The target is an acyl carrier protein from Acidobacteriota.

Target sequence: MTAEAVLAGIAEVAREHLDWQGPIRREMLLVEDLELDSLRLFTLAAELENHFRIHLYEDEEGELSTVGDLVDLIRSKLGRA

Starting antibody Fv, numbered sequentially along each chain: VH: EVKLHQSGAELVNPGASVKISCKAPGYTSTSYDMEWVKQRPGHGLEWIGEILLFIGQTNYNEKFKDKATFTADTSSNTAYMQLSSLTSDDSAVYYCAKNNIAYWGQGTTVTVSS VL: DIELTQSPSSMYASLGERVTITCKASQDISGYLNWFQQKPGKSPKTLIYHADRLADGVPSRFSGSGSGQDYSLIISSLEFEDMGIYYCLQNLRYPITFGGGTKLELK

Predicted starting complex, target first:
């Protein structure tokens, strides 16, 4: 699954579950640019787990700053050996 | 570490179909993609497409949309590619690959006889 | 489609030499580039993913660098087992595309 396809999935989840109607780009900051508080960040993580059929762990999530970081984490999970 | 096992070599007649299998290890059965790649001397490597096993979605390279069909059996951790209406141009080595083309199968040689 | 142009198409190098192979994309691919090696009659083996990340079980003499359109694979000290053909691929955007390969031979 390409990086753009993962980004499109993140945008779908954000629109459907967070009511985000703006753009989503890899360079955007998860907290500052997407305006995610703790509850919305938890909701995003849970819905991404459902959407991509992956598991996201708290220590992995703590290292994320940008949407691009989230794309890369999801892609690593999709092909986990 | 991920070992993808593909079905054996095929010698087939023009106009026939062939179905190549690619089996992933059981501990990686939750893997979400299987990519398919064609390799011919003089034509390099070509991405045929992918199946996203968990959601059953397929994405084809436009060049191959009328040639290749992807299916999967999630209970056996096996992906399949069927090639139809075979011609000599379909004679190649076909690979499956996982993890955004990071882990490769051993390849399946298809030879279309004259 | 995103084109990947590898340079050189072939090269000779000596044991212990530092080798650099390049891959240029026709547009920005934001580091979504893998490097893999293929030896004659063998299946491909991934060396680097996401431009600079070493794949499991790959010797540390291999490294990757680059951003935007310009990427490099580096072998810090060439060993006999490193002979083969090296390819890049991009997985930013469909269709996934491959470089033409770089054949590495011992001098």
């Amino acid at each position: 699954m390409t990086a753009e396809a993962v980004l499109a999935g993140i945008a779908e989840v954000a629109r459907e579950h967070l009511d985000w109607q703006g753009p989503i780009r890899r360079e955007m900051l998860l907290v500052e640019d997407l305006e995610l508080d703790s509850l919305r960040l938890f909701t995003l993580a849970a819905e991404l787990e459902n959407h991509f059929r992956i598991h996201l762990y708290e220590d992995e999530e703590g290292e994320l700053s940008t949407v691009g970081d989230l794309v890369d984490l999801i892609r690593s999970k999709l092909g986990r050996a | 570490e991920v070992k993808l096992h593909q079905s054996g070599a095929e010698l087939v007649n023009p106009g026939a179909s062939v179905k190549i299998s690619c089996k992933a290890p059981g501990y990686t059965s939750t893997s979400y993609d299987m990519e398919w790649v064609k390799q011919r001397p003089g034509h390099g490597l070509e991405w045929i497409g992918e199946i996203l096993l968990f959601i059953g979605q397929t994405n084809y390279n436009e060049k191959f949309k009328d040639k290749a069909t992807f299916t999967a059996d999630t209970s056996s951790n096996t992906a399949y590619m069927q090639l139809s209406s075979l011609t000599s141009d379909d004679s190649a080595v076909y690979y499956c690959a996982k993890n955004n083309i990071a882990y490769w199968g051993q390849g399946t040689t298809v030879t279309v006889s004259s | 489609d995103i084109e990947l142009t590898q340079s050189p198409s072939s090269m000779y190098a000596s044991l212990g030499e530092r080798v650099t192979i390049t891959c240029k994309a026709s547009q920005d691919i934001s580091g979504y580039l893998n490097w893999f090696q293929q030896k004659p009659g063998k299946s491909p083996k991934t060396l680097i993913y996401h431009a600079d990340r070493l794949a499991d079980g790959v010797p540390s003499r291999f490294s990757g660098s680059g951003s935007g359109q310009d990427y490099s694979l580096i072998i810090s000290s060439l060993e006999f087992e490193d002979m083969g053909i090296y390819y890049c691929l991009q997985n930013l955007r469909y269709p996934i595309t491959f470089g033409g390969g770089t054949k590495l031979e011992l001098k």

All structures and binding changes described here are computed predictions rather than measurements.

The first candidate carries VL S30Y and VL L92E, and its predicted affinity increases relative to the starting design. VL Ser30 hydrogen-bonds to target Arg26, whereas the tyrosine packs against it. VL Glu92 forms a salt bridge with the same arginine and extends the backbone pairing from target Glu4 to Ala3, although it brings a like charge near Glu4. These gains plausibly outweigh the loss of hydrogen bonds from VH Asp33 and Glu35 to target Met1. Both swaps enter the parent sequence, on which the next candidate is built.

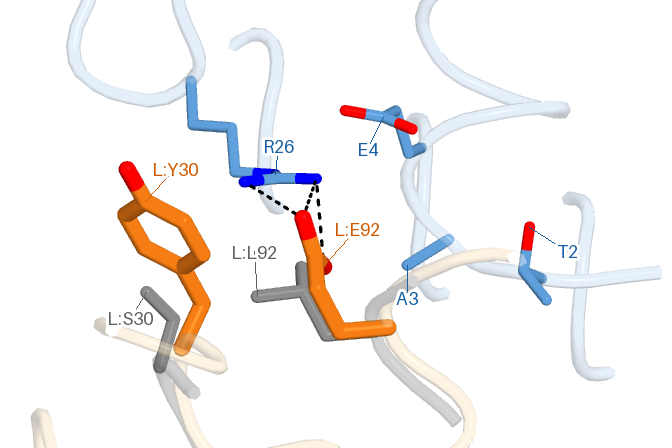
VL L92E and S30Y are shown with old side chains in gray, new ones in orange, and target Ala3, Glu4 and Arg26 in blue. Dashes in these pictures mark polar contacts in a single prediction; some don't hold up in repeat predictions, and the text doesn't count them.

The VH S31Q and VH F54L swaps are predicted to be neutral with respect to affinity. VH Ser31 rests against target Arg80 and Ala81, while the glutamine only grazes Arg53 and Arg80. The leucine gives up most of the phenylalanine's contact with target Arg53, and VH Asn99 gains packing against target Gly79. The lost contacts seem either minor or compensated, and the parent sequence stands.

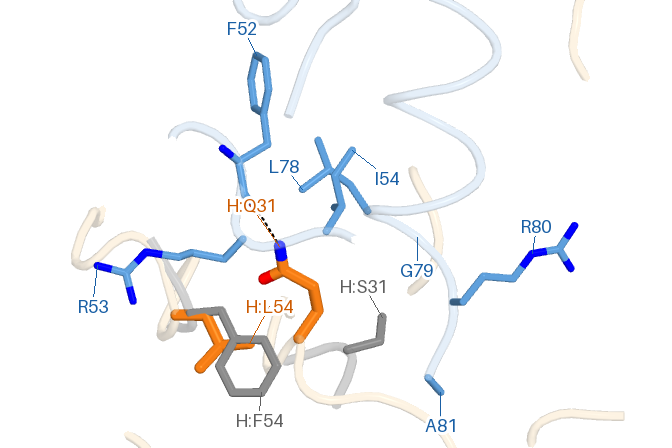
VH S31Q and F54L are shown with target Arg53, Arg80 and Ala81.

Judged against the parent sequence, the candidate with VH E35G and VH I55V has a looser predicted hold on the target. VH Glu35 only brushes target Met1 in the parent, and glycine makes no lasting contact. The shorter valine keeps target Arg53 but no longer reaches Phe52, and neighbouring VH Phe54 stops packing against that arginine. Glycine may also leave a cavity beneath the binding loops. Neither swap is kept.

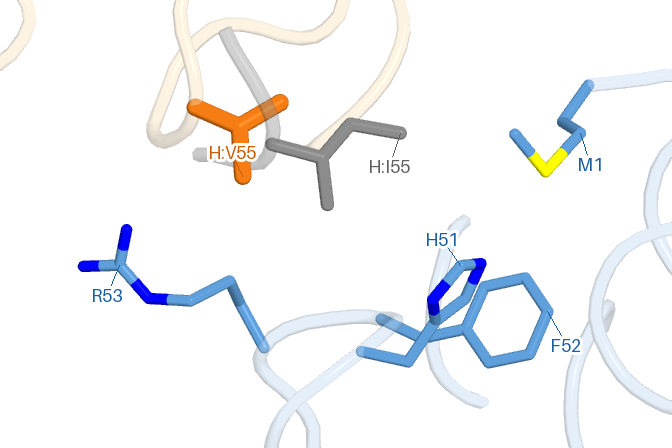
VH I55V is shown beside target Phe52 and Arg53.

For VH M34I with VH L52I, predicted binding is higher. VH residue 34 makes no steady contact with the target in either form, and VH Ile52 lies against target Met1 as the leucine does. The gains appear nearby: VH Thr30 now packs against target Ile54 and His55, and VH Ser31 hydrogen-bonds to the backbone of target Phe52. One or both branched side chains may therefore act by reseating the first VH loop. Both swaps are carried forward.

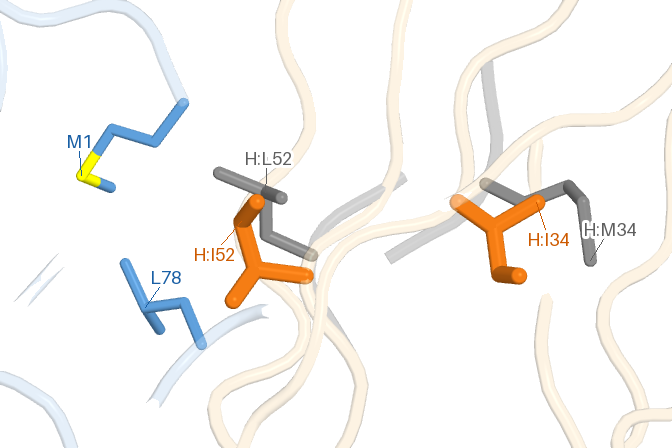
VH L52I and M34I are shown with target Met1 and Leu78.

The model suggests that VL R53Y and VL E92Y leave affinity about where it was. VL Arg53 has only a glancing contact with target Asp72, which the tyrosine drops. VL Tyr92 gives up the salt bridge to target Arg26, but also removes the like charge near Glu4, packs against Ala3 and preserves the backbone pairing. These effects may roughly cancel, and the parent sequence is unchanged.

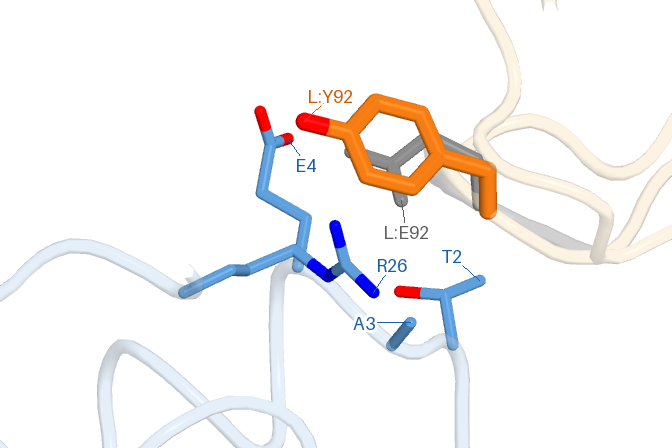
VL E92Y is shown with target Ala3, Glu4 and Arg26.

Combining VL Y30G and VL E92I yields a binder expected to grip the target far less firmly than the parent sequence. Both positions lose target Arg26, and VL residue 92 also leaves its backbone partners, target Ala3 and Glu4. The isoleucine instead meets target His55 and Lys77, while the glycine lies near Arg80. Such different partners suggest that the VL loops no longer hold the target in its former orientation. The swaps are discarded.

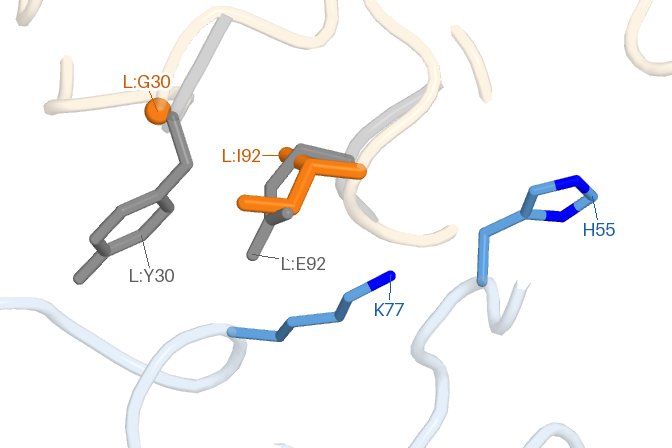
VL E92I and Y30G are shown with target His55 and Lys77, with the old binder laid onto the new pose.

With VL H50Y and VL Y94R on the binder, computed affinity decreases sharply, and the parent sequence is retained. VL Tyr50 keeps the histidine's hydrogen bond to target Asp72 and adds packing there. VL Arg94 still touches target Thr2 but loses the ring's contact with Ala5, and VL Arg93 now lies close to the like charge of target Arg26. Lost packing and excess positive charge in this loop are plausible causes, although neither swap is tested alone.

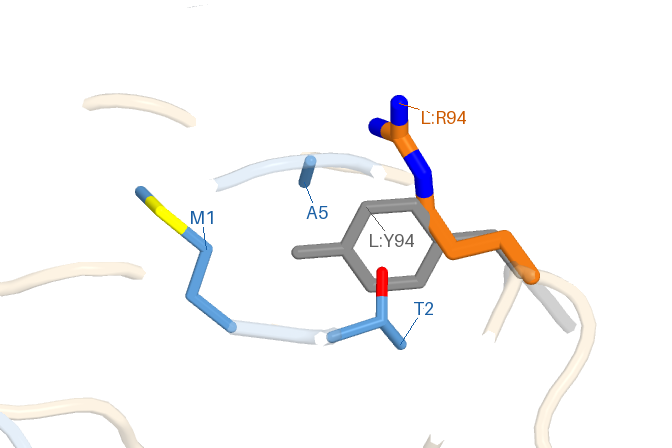
VL Y94R is shown with target Met1, Thr2 and Ala5.

The VH S31F and VL Y94I swaps greatly reduce modelled affinity and are not adopted. VH Ser31 hydrogen-bonds to the backbone of target Phe52 and Arg53, whereas phenylalanine, bulky and without a hydroxyl, finds no stable contact. VL Ile94 loses target Ala5 and scarcely reaches Thr2. The pose shifts, and VH Thr30 comes away from target Ile54 and His55. Two separate parts of the interface are disturbed, so either could account for the drop.

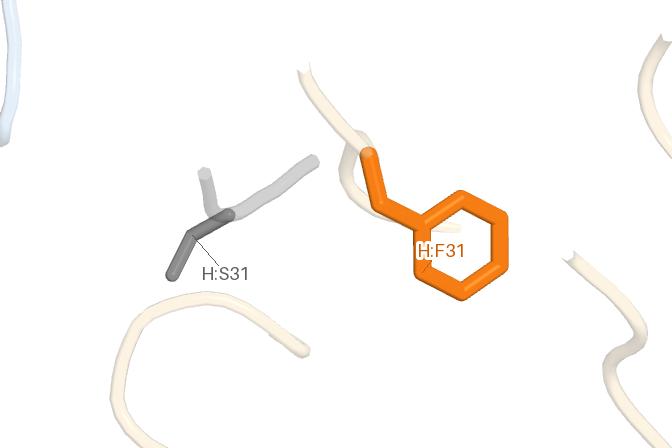
VH S31F is shown with the old binder laid onto the new pose and no target residue close enough to draw.

Judged against the parent sequence, the predicted hold of the VH K98R and VL Y30D candidate is neither firmer nor looser. The arginine reproduces the lysine's hydrogen bond to the backbone of target Gly79. VL Asp30 replaces packing against target Arg26 with a salt bridge, while VL Arg93 loses its own bridge to target Glu4. Target Arg26 thus appears to accept either a ring or a carboxylate as its partner. The parent stays as it is.

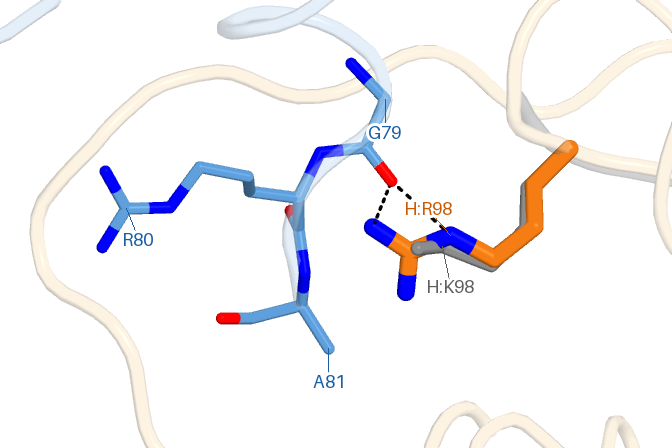
VH K98R is shown with target Gly79, Arg80 and Ala81.

For VH K98L with VL I96Y, computed binding is much lower. A leucine side chain cannot supply the lysine's hydrogen bond to target Gly79. VL Tyr96 keeps the packing against target Thr2 and bonds to the backbone of Met1, but VH Glu35 loses its bond there, and VH Ser31 loses one to target Arg53. The cost may come from releasing the target's C-terminal end, crowding its N-terminus, or both. Neither swap is retained.

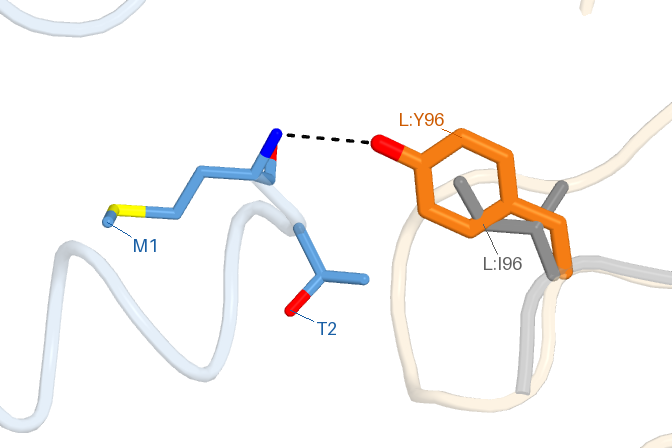
VL I96Y is shown beside target Met1 and Thr2.

The model suggests that VH E35G and VL N91L leave affinity lower than before, so both are set aside. In the current parent, VH Glu35 hydrogen-bonds to the backbone of target Met1; glycine removes that bond, and the one from VH Asp33 also disappears. VL Leu91 retains backbone pairing with target Ala3 but lacks the amide that bonds to Arg75. Both candidates containing VH E35G fall below their parents, which points to a role for the glutamate without isolating it.

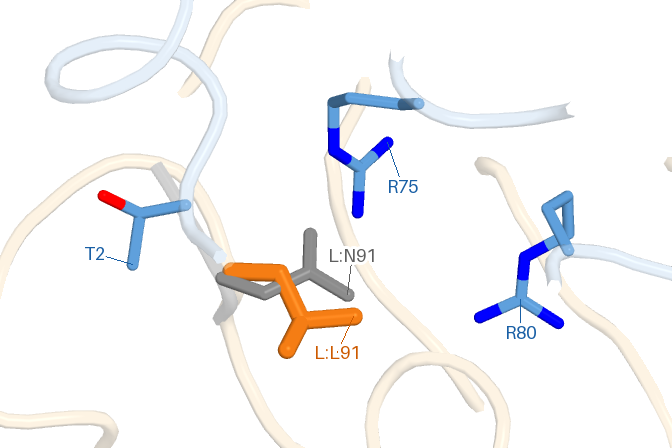
VL N91L is shown with target Thr2, Arg75 and Arg80.

Pairing VL Y32F with VL E92D yields a binder predicted to grip the target less firmly. VL Phe32 still lies against target Ala3 and Arg75, but without the hydroxyl it loses both the hydrogen bond and the packing with Asp72. VL Asp92 preserves the backbone pairing and the salt bridge to target Arg26. The missing hydroxyl is the more evident explanation, though VH Ser31 and VL Arg93 also lose polar contacts. The parent sequence remains.

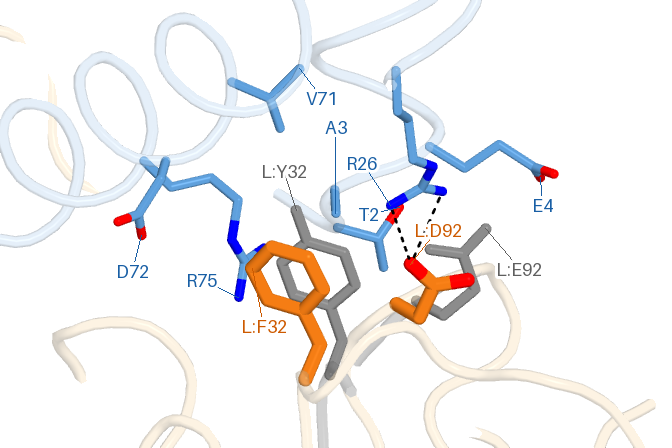
VL Y32F and E92D are shown with target Ala3, Arg26, Asp72 and Arg75.

With VH I55L and VL R93K on the binder, predicted affinity increases relative to the parent sequence. VH Leu55 packs against target Arg53 but, unlike the isoleucine, not Phe52. VL Lys93 stays against target Glu4 without the arginine's salt bridge. Since both positions only shed interactions, the contacts do not explain the gain. Both swaps pass into the parent sequence.

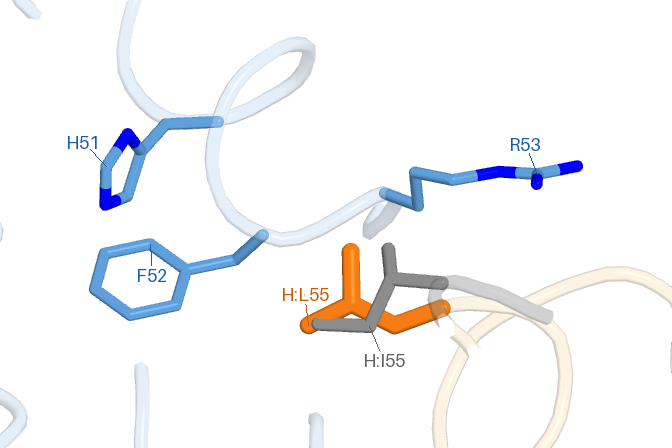
VH I55L is shown with target His51, Phe52 and Arg53.

The VH N100Y and VL E92M swaps markedly reduce expected affinity and are dropped. In the parent, VH Asn100 sits against target Arg75, and VL Glu92 engages target Ala3, Glu4 and Arg26. The model cannot place this candidate reliably, so no new contacts can be read. A tyrosine may be too large for the space beside target Arg75, but this is conjecture.

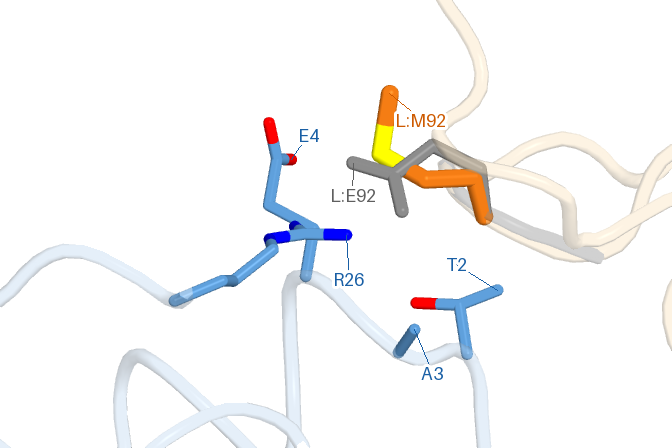
VL E92M is shown with target Ala3, Glu4 and Arg26, with the candidate laid onto the earlier design's pose.

Judged against the parent sequence, the VH E50V and VL E92Q candidate has a looser modelled hold. Valine forfeits the hydrogen bond from VH Glu50 to the backbone of target Met1. VL Gln92 keeps its backbone pairing but, being uncharged, forms no salt bridge with target Arg26. VH Phe54 gains packing while VH Thr30 and Ser31 lose contacts, suggesting a rearrangement that does not repay the removal of the two acids. The swaps are not carried forward.

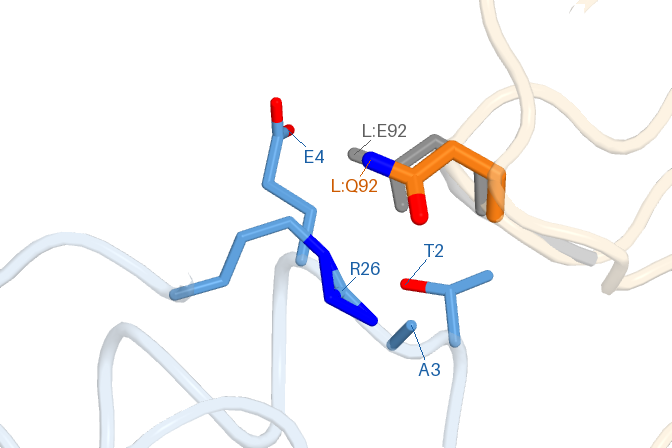
VL E92Q is shown with target Ala3, Glu4 and Arg26.

For VH L55F with VH N100L, predicted binding is far lower, and the parent sequence is kept. VH Phe55 packs against target Arg53 as the leucine does, and VH Leu100 retains target Arg75 while also reaching Met1. VH Ser31 loses its packing against target Arg53, but the contacts hardly explain so large a fall. Both candidates that replace VH Asn100 fare poorly, hinting that a small polar residue suits this position.

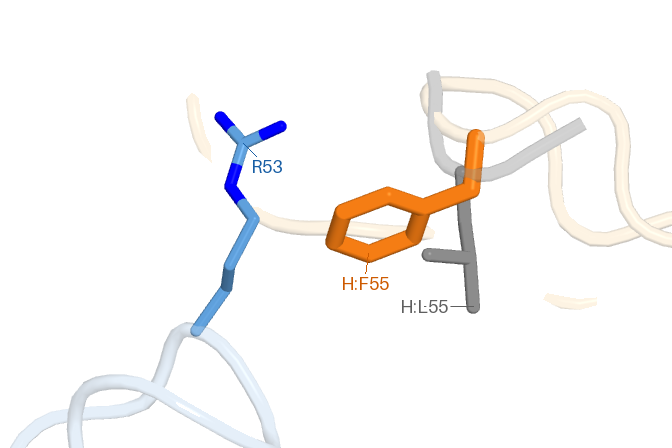
VH L55F is shown beside target Arg53, with the old binder laid onto the new pose.

The best design overall carries VH M34I, L52I and I55L together with VL S30Y, L92E and R93K. It is predicted to bind far better than the starting design, and its interface is modelled with confidence.

Final sequence: VH: EVKLHQSGAELVNPGASVKISCKAPGYTSTSYDIEWVKQRPGHGLEWIGEIILFLGQTNYNEKFKDKATFTADTSSNTAYMQLSSLTSDDSAVYYCAKNNIAYWGQGTTVTVSS VL: DIELTQSPSSMYASLGERVTITCKASQDIYGYLNWFQQKPGKSPKTLIYHADRLADGVPSRFSGSGSGQDYSLIISSLEFEDMGIYYCLQNEKYPITFGGGTKLELK

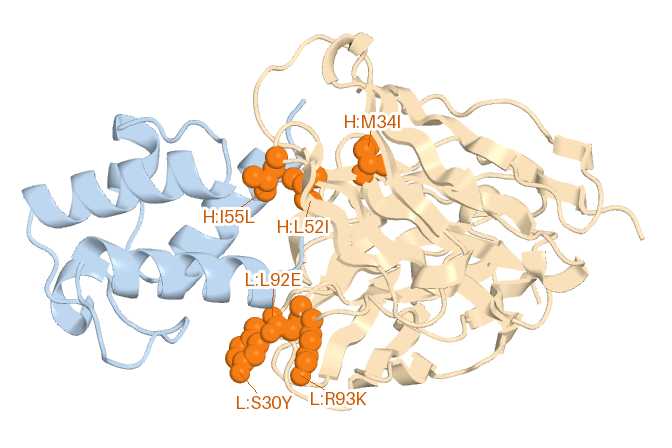
The whole final complex is shown with the target in pale blue, the binder in pale orange and the side chains that differ from the start as orange spheres.

Because every candidate changes two residues, preferences at single positions remain inferences. The predictions favor a binder that encloses the target's N-terminus, with acids at VH 33, 35 and 50 bonding to the backbone of target Met1 and an aliphatic residue at VH 52 packing against it. VL Tyr94 and Ile96 cover target Thr2, and the backbone of VL 91 and 92 pairs with target Ala3 and Glu4. Along the target helix bearing Asp72 and Arg75, they favor hydrogen-bonding side chains at VL 32, 50 and 91 and a compact asparagine at VH 100. Serine suits VH 31, against the target backbone at Phe52 and Arg53, and lysine or arginine suits VH 98.

There is more latitude around target Arg26, where VL 30 accepts tyrosine or aspartate and VL 92 glutamate or tyrosine. Conservative swaps at VH 34, 52 and 55 and VL 93 accompany predicted gains. The predictions disfavor bulk at VH 31 or 100, removal of the acids at VH 35 or 50, loss of the tyrosines at VL 32 or 94, and leucine in place of the hydrogen-bonding side chains at VH 98 or VL 91.